The starting design is a nanobody aimed at a multi-ubiquitin domain-containing protein from Pseudomonadota, and the model cannot place it on that target with any confidence. All the structures here are predictions, and every effect on binding is calculated rather than measured.

The target, possibly a single domain of the protein: MGDKQNGHQETYFFFVGGKKYETDQPVLTGLQIKARVADWDSSHDLVLEGRGNDPDRLIGDDERVPLDKDKGPLRFSSAPKASFG

The starting nanobody: QVQLQESGGGLVQPGGSLRLSCAASGSISSNTVMGWYRQVPGKERELVATILGPGPLDFADSARGRFTISRGNAKNTVYLQMNNLKPEDTAVYYCWSLDLSGGSPGTWGQGTQVTVSS

Predicted starting complex, target first:
């Protein structure tokens, strides 16, 4: 009967500019990630850093980003908009 | 630039409720994220809840299900309704805003103390 409907959730981790952040949400949008960074510069874009030889990728404000534990925490950075077309 | 003024903090018993208000002076665009962070002495400020436009954007795990965030009709005031308060909710609560069309860091209010204690 519903004793365990909405219990404990796993903790997910990600990095922005080398600083670690935690959330109980398995997916965040780009805007939600930016809003977690208290001193975010709104003229900058959120960049998901590529792994190995994969290229870095711009993350849109409305883009949903899974925080997948299987590959380790995702790493983000801040870049001026003109630098990352 | 926006100036933010919080009100509604105070002393409350565990299980009680408080409603925080944040009034913004100046122009608030439709692309402005507003919300609340809190800080316990010796710790970094942590997100509590944010809102964009008429709807909530995000909540901290500790706030989800107990707190709600809303915006007044004039769009210059944001409310944080805090229910079922616990001693670990004791902190200074800061209103915060980030204008996504700006080009500067977000703006902080002066803070309002919330103390949850018997």
């Amino acid at each position: 009967m519903g004793d365990k409907q909405n219990g404990h959730q796993e903790t997910y981790f990600f990095f922005v500019g080398g600083k670690k952040y935690e959330t109980d949400q398995p997916v965040l949008t780009g805007l939600q990630i930016k809003a977690r960074v208290a001193d975010w510069d709104s003229s900058h874009d959120l960049v998901l850093e590529g792994r190995g030889n994969d290229p870095d990728r711009l993350i849109g404000d409305d883009e949903r980003v899974p925080l997948d534990k299987d590959k380790g925490p995702l790493r983000f950075s801040s870049a001026p908009k003109a630098s990352f077309g | 630039q926006v100036q933010l003024q919080e009100s509604g903090g105070g002393l409350v018993q565990p299980g009680g409720s408080l409603r925080l208000s944040c009034a913004a002076s100046g122009s608030i665009s439709s692309n402005t994220v507003m919300g609340w962070y809190r800080q316990v002495p010796g710790k970094e400020r942590e997100l509590v809840a944010t809102i964009l436009g008429p709807g909530p954007l995000d909540f901290a795990d500790s706030a989800r299900g107990r707190f709600t965030i809303s915006r007044g009709n004039a769009k210059n005031t944001v409310y944080l309704q805090m229910n079922n308060l616990k001693p670990e909710d004791t902190a200074v609560y800061y209103c915060w805003s980030l204008d996504l069309s700006g080009g500067s860091p977000g703006t902080w209010g002066q803070g309002t103390q919330v103390t949850v204690s018997s």

Residues are numbered sequentially along each chain, not by an antibody scheme. Changes are always in the nanobody, and each variant is compared with the parent sequence, the best design up to that point.

The first variant changes serine 104 to isoleucine and proline 105 to leucine, both in the CDR3 loop and neither with a known partner. Computed binding goes down. The pose remains uncertain, so no contact explains the drop.

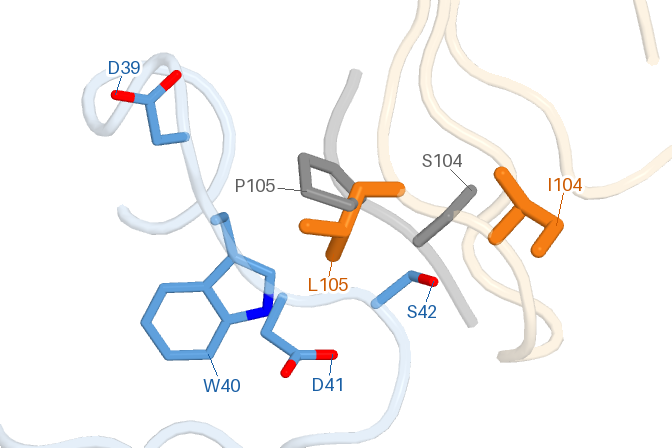
Serine 104 to isoleucine and proline 105 to leucine near target residues Asp39 to Ser42, with old side chains in gray, new ones in orange and the target in blue. Only one of the repeated predictions is pictured each time, with dashes for its possible hydrogen bonds; a bond that most other predictions lack is treated as absent in the text.

Another CDR3 pair, also without known contacts, is tryptophan 96 to isoleucine and proline 105 to tyrosine. This is computed to be unfavorable. Trading aromatic bulk between these positions yields no reliable pose.

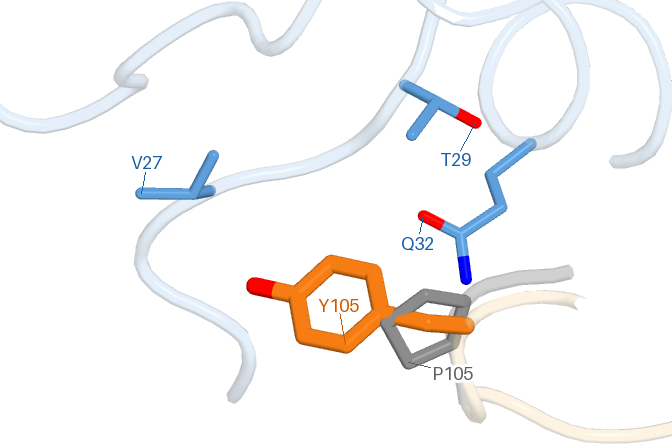
Proline 105 to tyrosine near the target's Val27, Thr29 and Gln32, with the old binder laid onto the new pose.

Next come phenylalanine 59 to isoleucine in CDR2 and leucine 100 to phenylalanine in CDR3, neither yet placed against the target. Predicted binding is about the same. These hydrophobic swaps leave the nanobody unsettled, and the parent sequence stays.

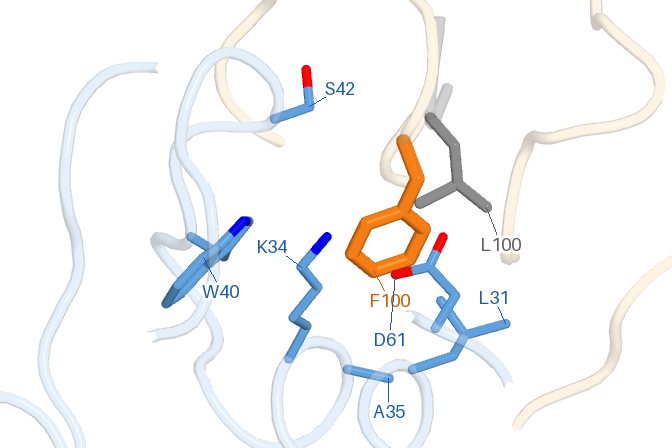
Leucine 100 to phenylalanine, with target residues including Leu31, Trp40 and Asp61.

Serine 104 to leucine and proline 105 to histidine revisit the unplaced CDR3 neighbors. By the model, this variant is less likely to bind, and its pose is again doubtful. All the variants replacing Pro105 so far fare worse, so its rigid ring may help shape the loop, though it is never changed alone.

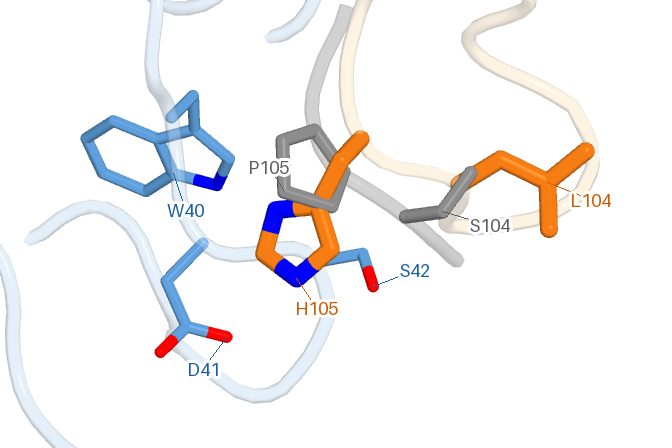
Serine 104 to leucine and proline 105 to histidine near the target's Trp40, Asp41 and Ser42, with the old binder laid onto the new pose.

Aspartate 58 to tryptophan in CDR2 comes with tryptophan 96 to tyrosine, again at positions with no established partners. The pair is expected to reduce affinity. With no trustworthy pose, the cause is unclear, and the starting design remains the parent sequence.

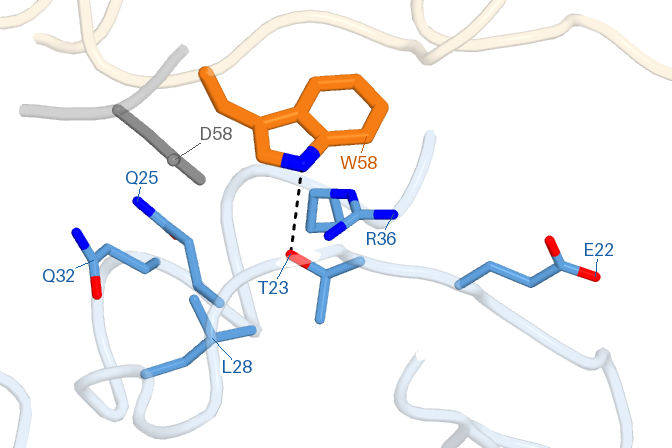
Aspartate 58 to tryptophan, with target residues including Gln25, Gln32 and Arg36.

Leucine 100 to histidine and serine 104 to arginine alter two CDR3 residues that still have no defined contacts. Computed binding goes up, and both changes are carried forward. The nanobody now takes a definite position. His100 rests against Leu31 in the target's helix and hydrogen-bonds to the target's Asp61, while the backbone of Arg104 bonds to the backbone and side chain of Ser42 in a target loop. Histidine's mix of a flat ring and polar atoms may suit its spot, but the two changes cannot be credited separately.

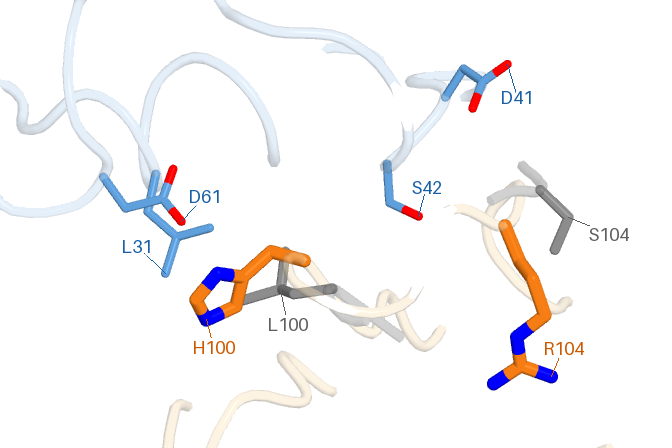
Leucine 100 to histidine and serine 104 to arginine, with the target's Leu31, Asp41, Ser42 and Asp61.

The next variant takes phenylalanine 59 to valine and glycine 103 to serine. Both old residues hydrogen-bond through their backbones, Phe59 to the target's Arg36 and Gly103 to its Ser42. Predicted binding is far weaker, and the pose becomes unreliable. Backbone bonds depend on loop shape, which could be upset by valine's branching or by losing glycine's freedom to turn.

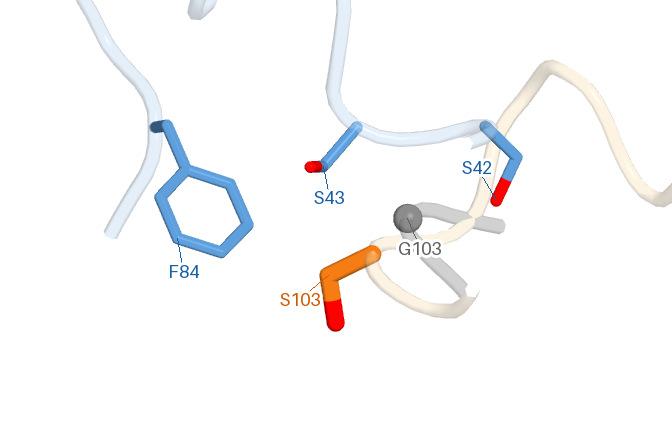
Glycine 103 to serine, with the target's Ser42, Ser43 and Phe84.

Glycine 106 to serine is a single change in CDR3, where the glycine only grazes the target's Trp40. It is expected to enhance affinity and joins the parent sequence. The new hydroxyl hydrogen-bonds to the target backbone at Ala38 and Trp40, and Ser106's own backbone pairs with that of Trp40. A small polar side chain seems well matched to the exposed backbone of this loop.

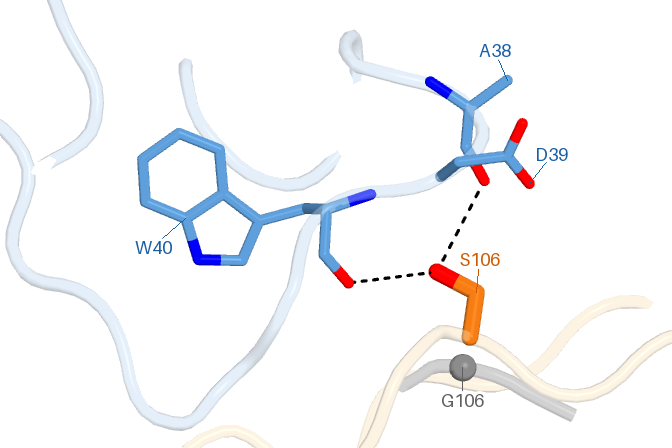
Glycine 106 to serine, with the target's Ala38, Asp39 and Trp40.

Leucine 57 to threonine is combined with glycine 102 to alanine. Leu57, in CDR2, lies against the target's Leu31 and Gln32 and bonds to Gln32 through its backbone; Gly102, in CDR3, just brushes the target's Ser42. Computed binding goes down sharply, and no dependable pose remains. The shorter, more polar threonine probably covers the helix poorly, although the alanine could contribute.

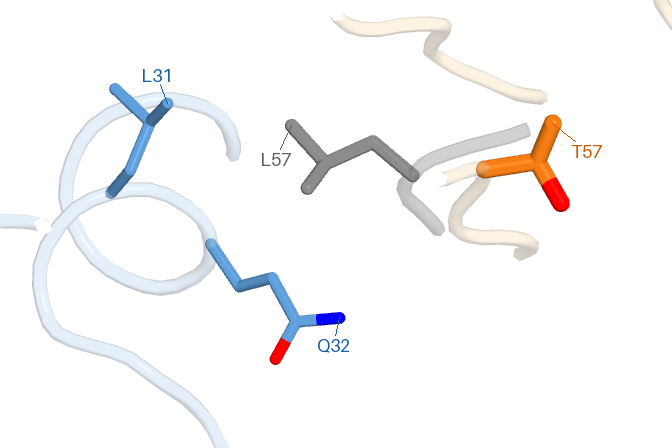
Leucine 57 to threonine near the target's Leu31 and Gln32, with the variant laid onto the earlier design's pose.

Tryptophan 96 to tyrosine is now paired with glycine 103 to leucine. Trp96 covers the target's Ala35 and hydrogen-bonds to the backbone of its Ala38, while Gly103 bonds to its Ser42. The combination is computed to be strongly unfavorable. Tyr96 bonds to the backbone of the target's Trp40 instead, and Leu103 finds no lasting partner. The nanobody's Trp108 gains contact with the target's Asp39, but its Asp99 and Arg104 lose backbone bonds to Ser42. CDR3 appears to have slipped along the target loop, and either change could be responsible.

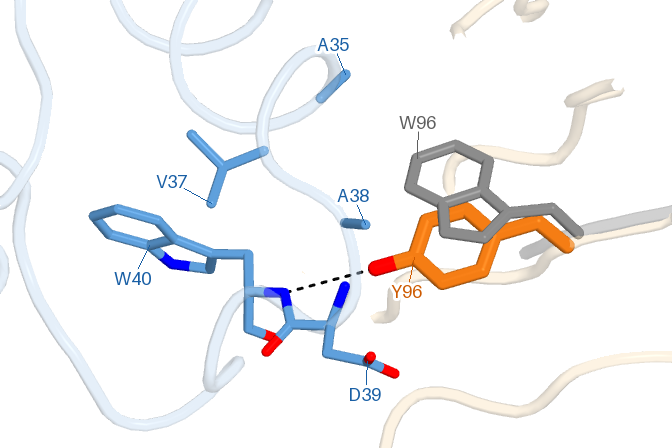
Tryptophan 96 to tyrosine, with target residues including Ala35, Ala38 and Trp40.

In CDR1, valine 33 to isoleucine enlarges a side chain that sits against the target's Leu31. Predicted binding is weaker. Ile33 keeps that contact, while the nanobody's Ser106 loses its side-chain bond to the target's Trp40 backbone. The extra carbon may crowd a snug fit, but the contacts do not settle the cause.

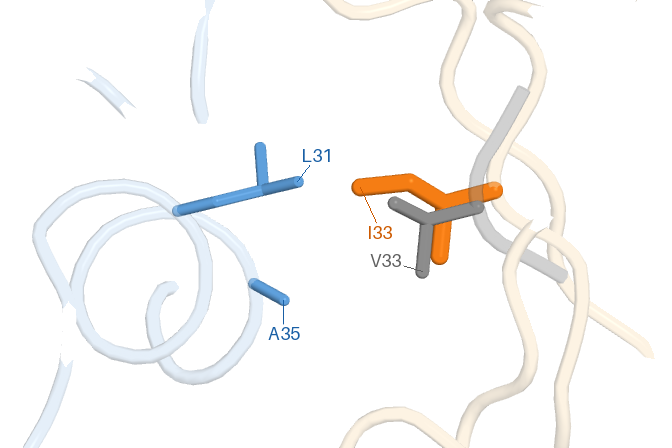
Valine 33 to isoleucine, with the target's Leu31 and Ala35.

Leucine 52 to tyrosine in CDR2 comes with glycine 102 to alanine. The old residues make only glancing contact, with the target's Leu31 and Ser42 respectively. The model finds this variant more likely to bind, and both changes are kept. Tyr52 now lies firmly against Leu31, while Ala102 still only skims Ser42. The nanobody's Pro105 gains contact with the target's Asp41, and the side-chain bond from Ser106 to Trp40 is lost here too, so that bond seems dispensable. The broad tyrosine ring is the likelier source of the gain, though it is not tested alone. Alanine's acceptance here also points to threonine 57 as the earlier problem.

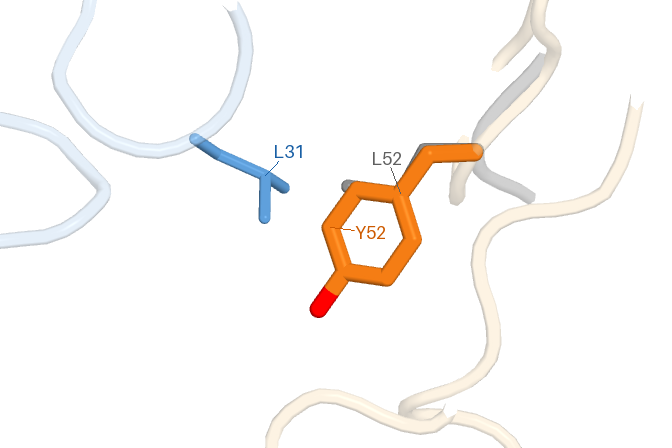
Leucine 52 to tyrosine, with the target's Leu31.

Aspartate 58 to glutamate accompanies tryptophan 96 to tyrosine. Asp58 forms a salt bridge with the target's Arg36, and Trp96 still meets the target's Ala35 and Ala38. This pair is expected to reduce affinity greatly, and the model can no longer place the nanobody. Glutamate keeps the charge, so its extra length, the smaller ring at 96, or both may be at fault.

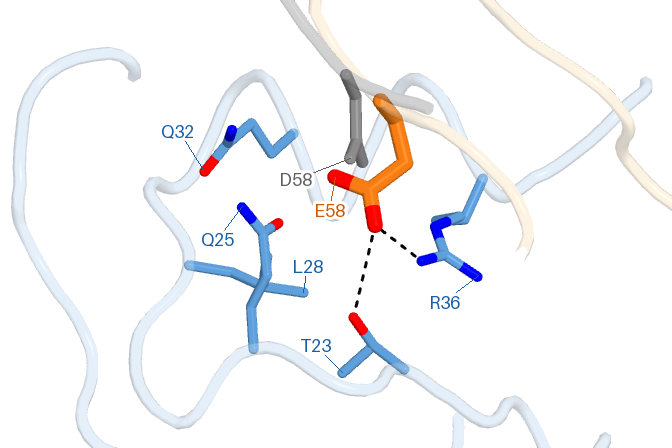
Aspartate 58 to glutamate, with target residues including Gln25, Gln32 and Arg36.

Aspartate 58 to methionine changes that same partner of the target's Arg36 on its own. Computed binding goes down steeply, and the pose is lost. Neutral methionine cannot form the salt bridge. Together with the tryptophan and glutamate variants, this suggests that the site prefers a short acidic side chain.

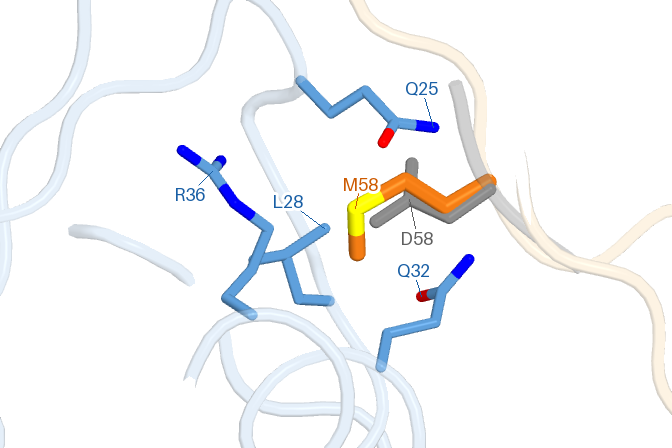
Aspartate 58 to methionine, with the target's Gln25, Leu28, Gln32 and Arg36.

Tryptophan 96 to valine and serine 106 to tyrosine replace two residues that hydrogen-bond to the target's Ala38 backbone; Trp96 also covers Ala35, and Ser106 pairs with the Trp40 backbone. Predicted binding is much weaker, with no credible pose. Valine lacks tryptophan's broad surface and hydrogen-bond donor, and tyrosine may be too large for serine's place.

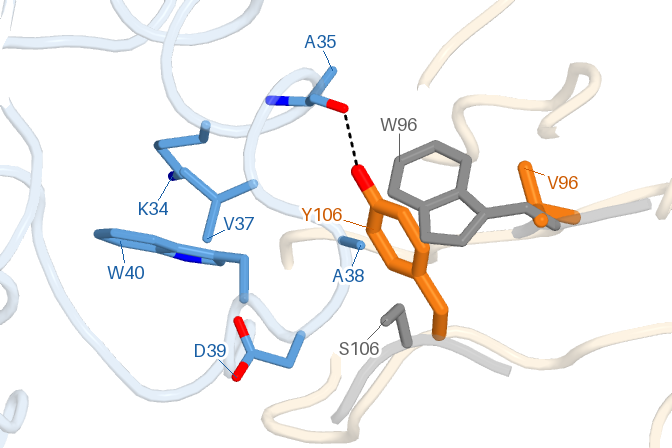
Tryptophan 96 to valine and serine 106 to tyrosine, with target residues Lys34, Ala35 and Val37 to Trp40.

Histidine 100 to leucine and arginine 104 to serine restore two starting residues. His100 touches the target's Leu31 and bonds to its Asp61, while Arg104 holds its Ser42 through backbone bonds. The reversal is computed to be favorable and is kept. Leu100 gives up the Asp61 bond but stays against Leu31, and the backbone of Ser104 keeps the Ser42 bonds while adding one to the target's Asp41. The opposite swap helped earlier, so its value seems to depend on context. With the rest of the interface established, a hydrophobic residue at 100 and a small one at 104 may fit better.

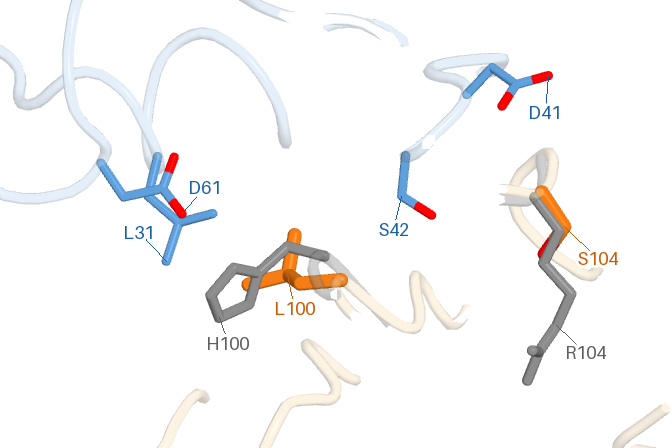
Histidine 100 to leucine and arginine 104 to serine, with the target's Leu31, Asp41, Ser42 and Asp61.

That variant is the best overall, with a confidently modelled interface and far stronger predicted binding than the start. It differs from the start only by leucine 52 to tyrosine, glycine 102 to alanine and glycine 106 to serine.

The final nanobody: QVQLQESGGGLVQPGGSLRLSCAASGSISSNTVMGWYRQVPGKERELVATIYGPGPLDFADSARGRFTISRGNAKNTVYLQMNNLKPEDTAVYYCWSLDLSAGSPSTWGQGTQVTVSS

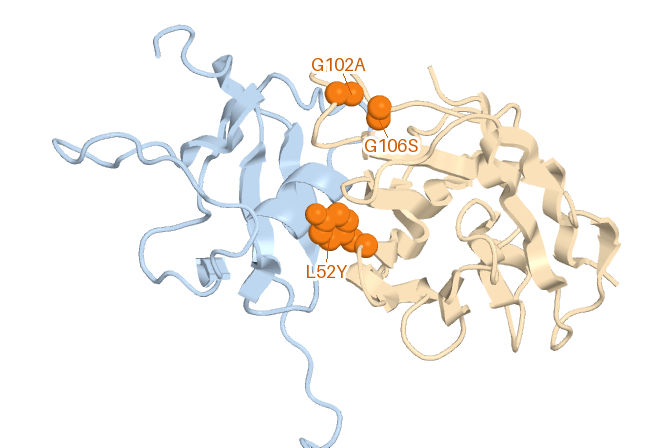
The whole final complex, with the target in pale blue, the nanobody in pale orange and side chains that differ from the start as orange spheres.

Against this target, the predictions favor a binder that grips both the helix and the loop after it. The target's Leu31 takes hydrophobic cover from the nanobody's Val33, Tyr52, Leu57 and Leu100, and its Arg36 pairs with a short acid at 58. The loop from Ala38 to Ser42 offers hydrogen bonds, best met by tryptophan at 96, serine at 106 and the CDR3 backbone at 99, 103 and 104. The framework contributes too, though it is never varied: Tyr37 bonds to the target backbone at Ala35, Arg36 and Ala38, while Glu44 and Arg64 form salt bridges with the target's Lys19 and Asp24.

The clearest things to avoid, by the model, are removing the charge at 58 and enlarging Val33. Replacing Trp96, Leu57, Gly103 or Pro105, or putting a bulky residue at 106, also accompanies weaker predicted binding, although that evidence comes only from paired changes.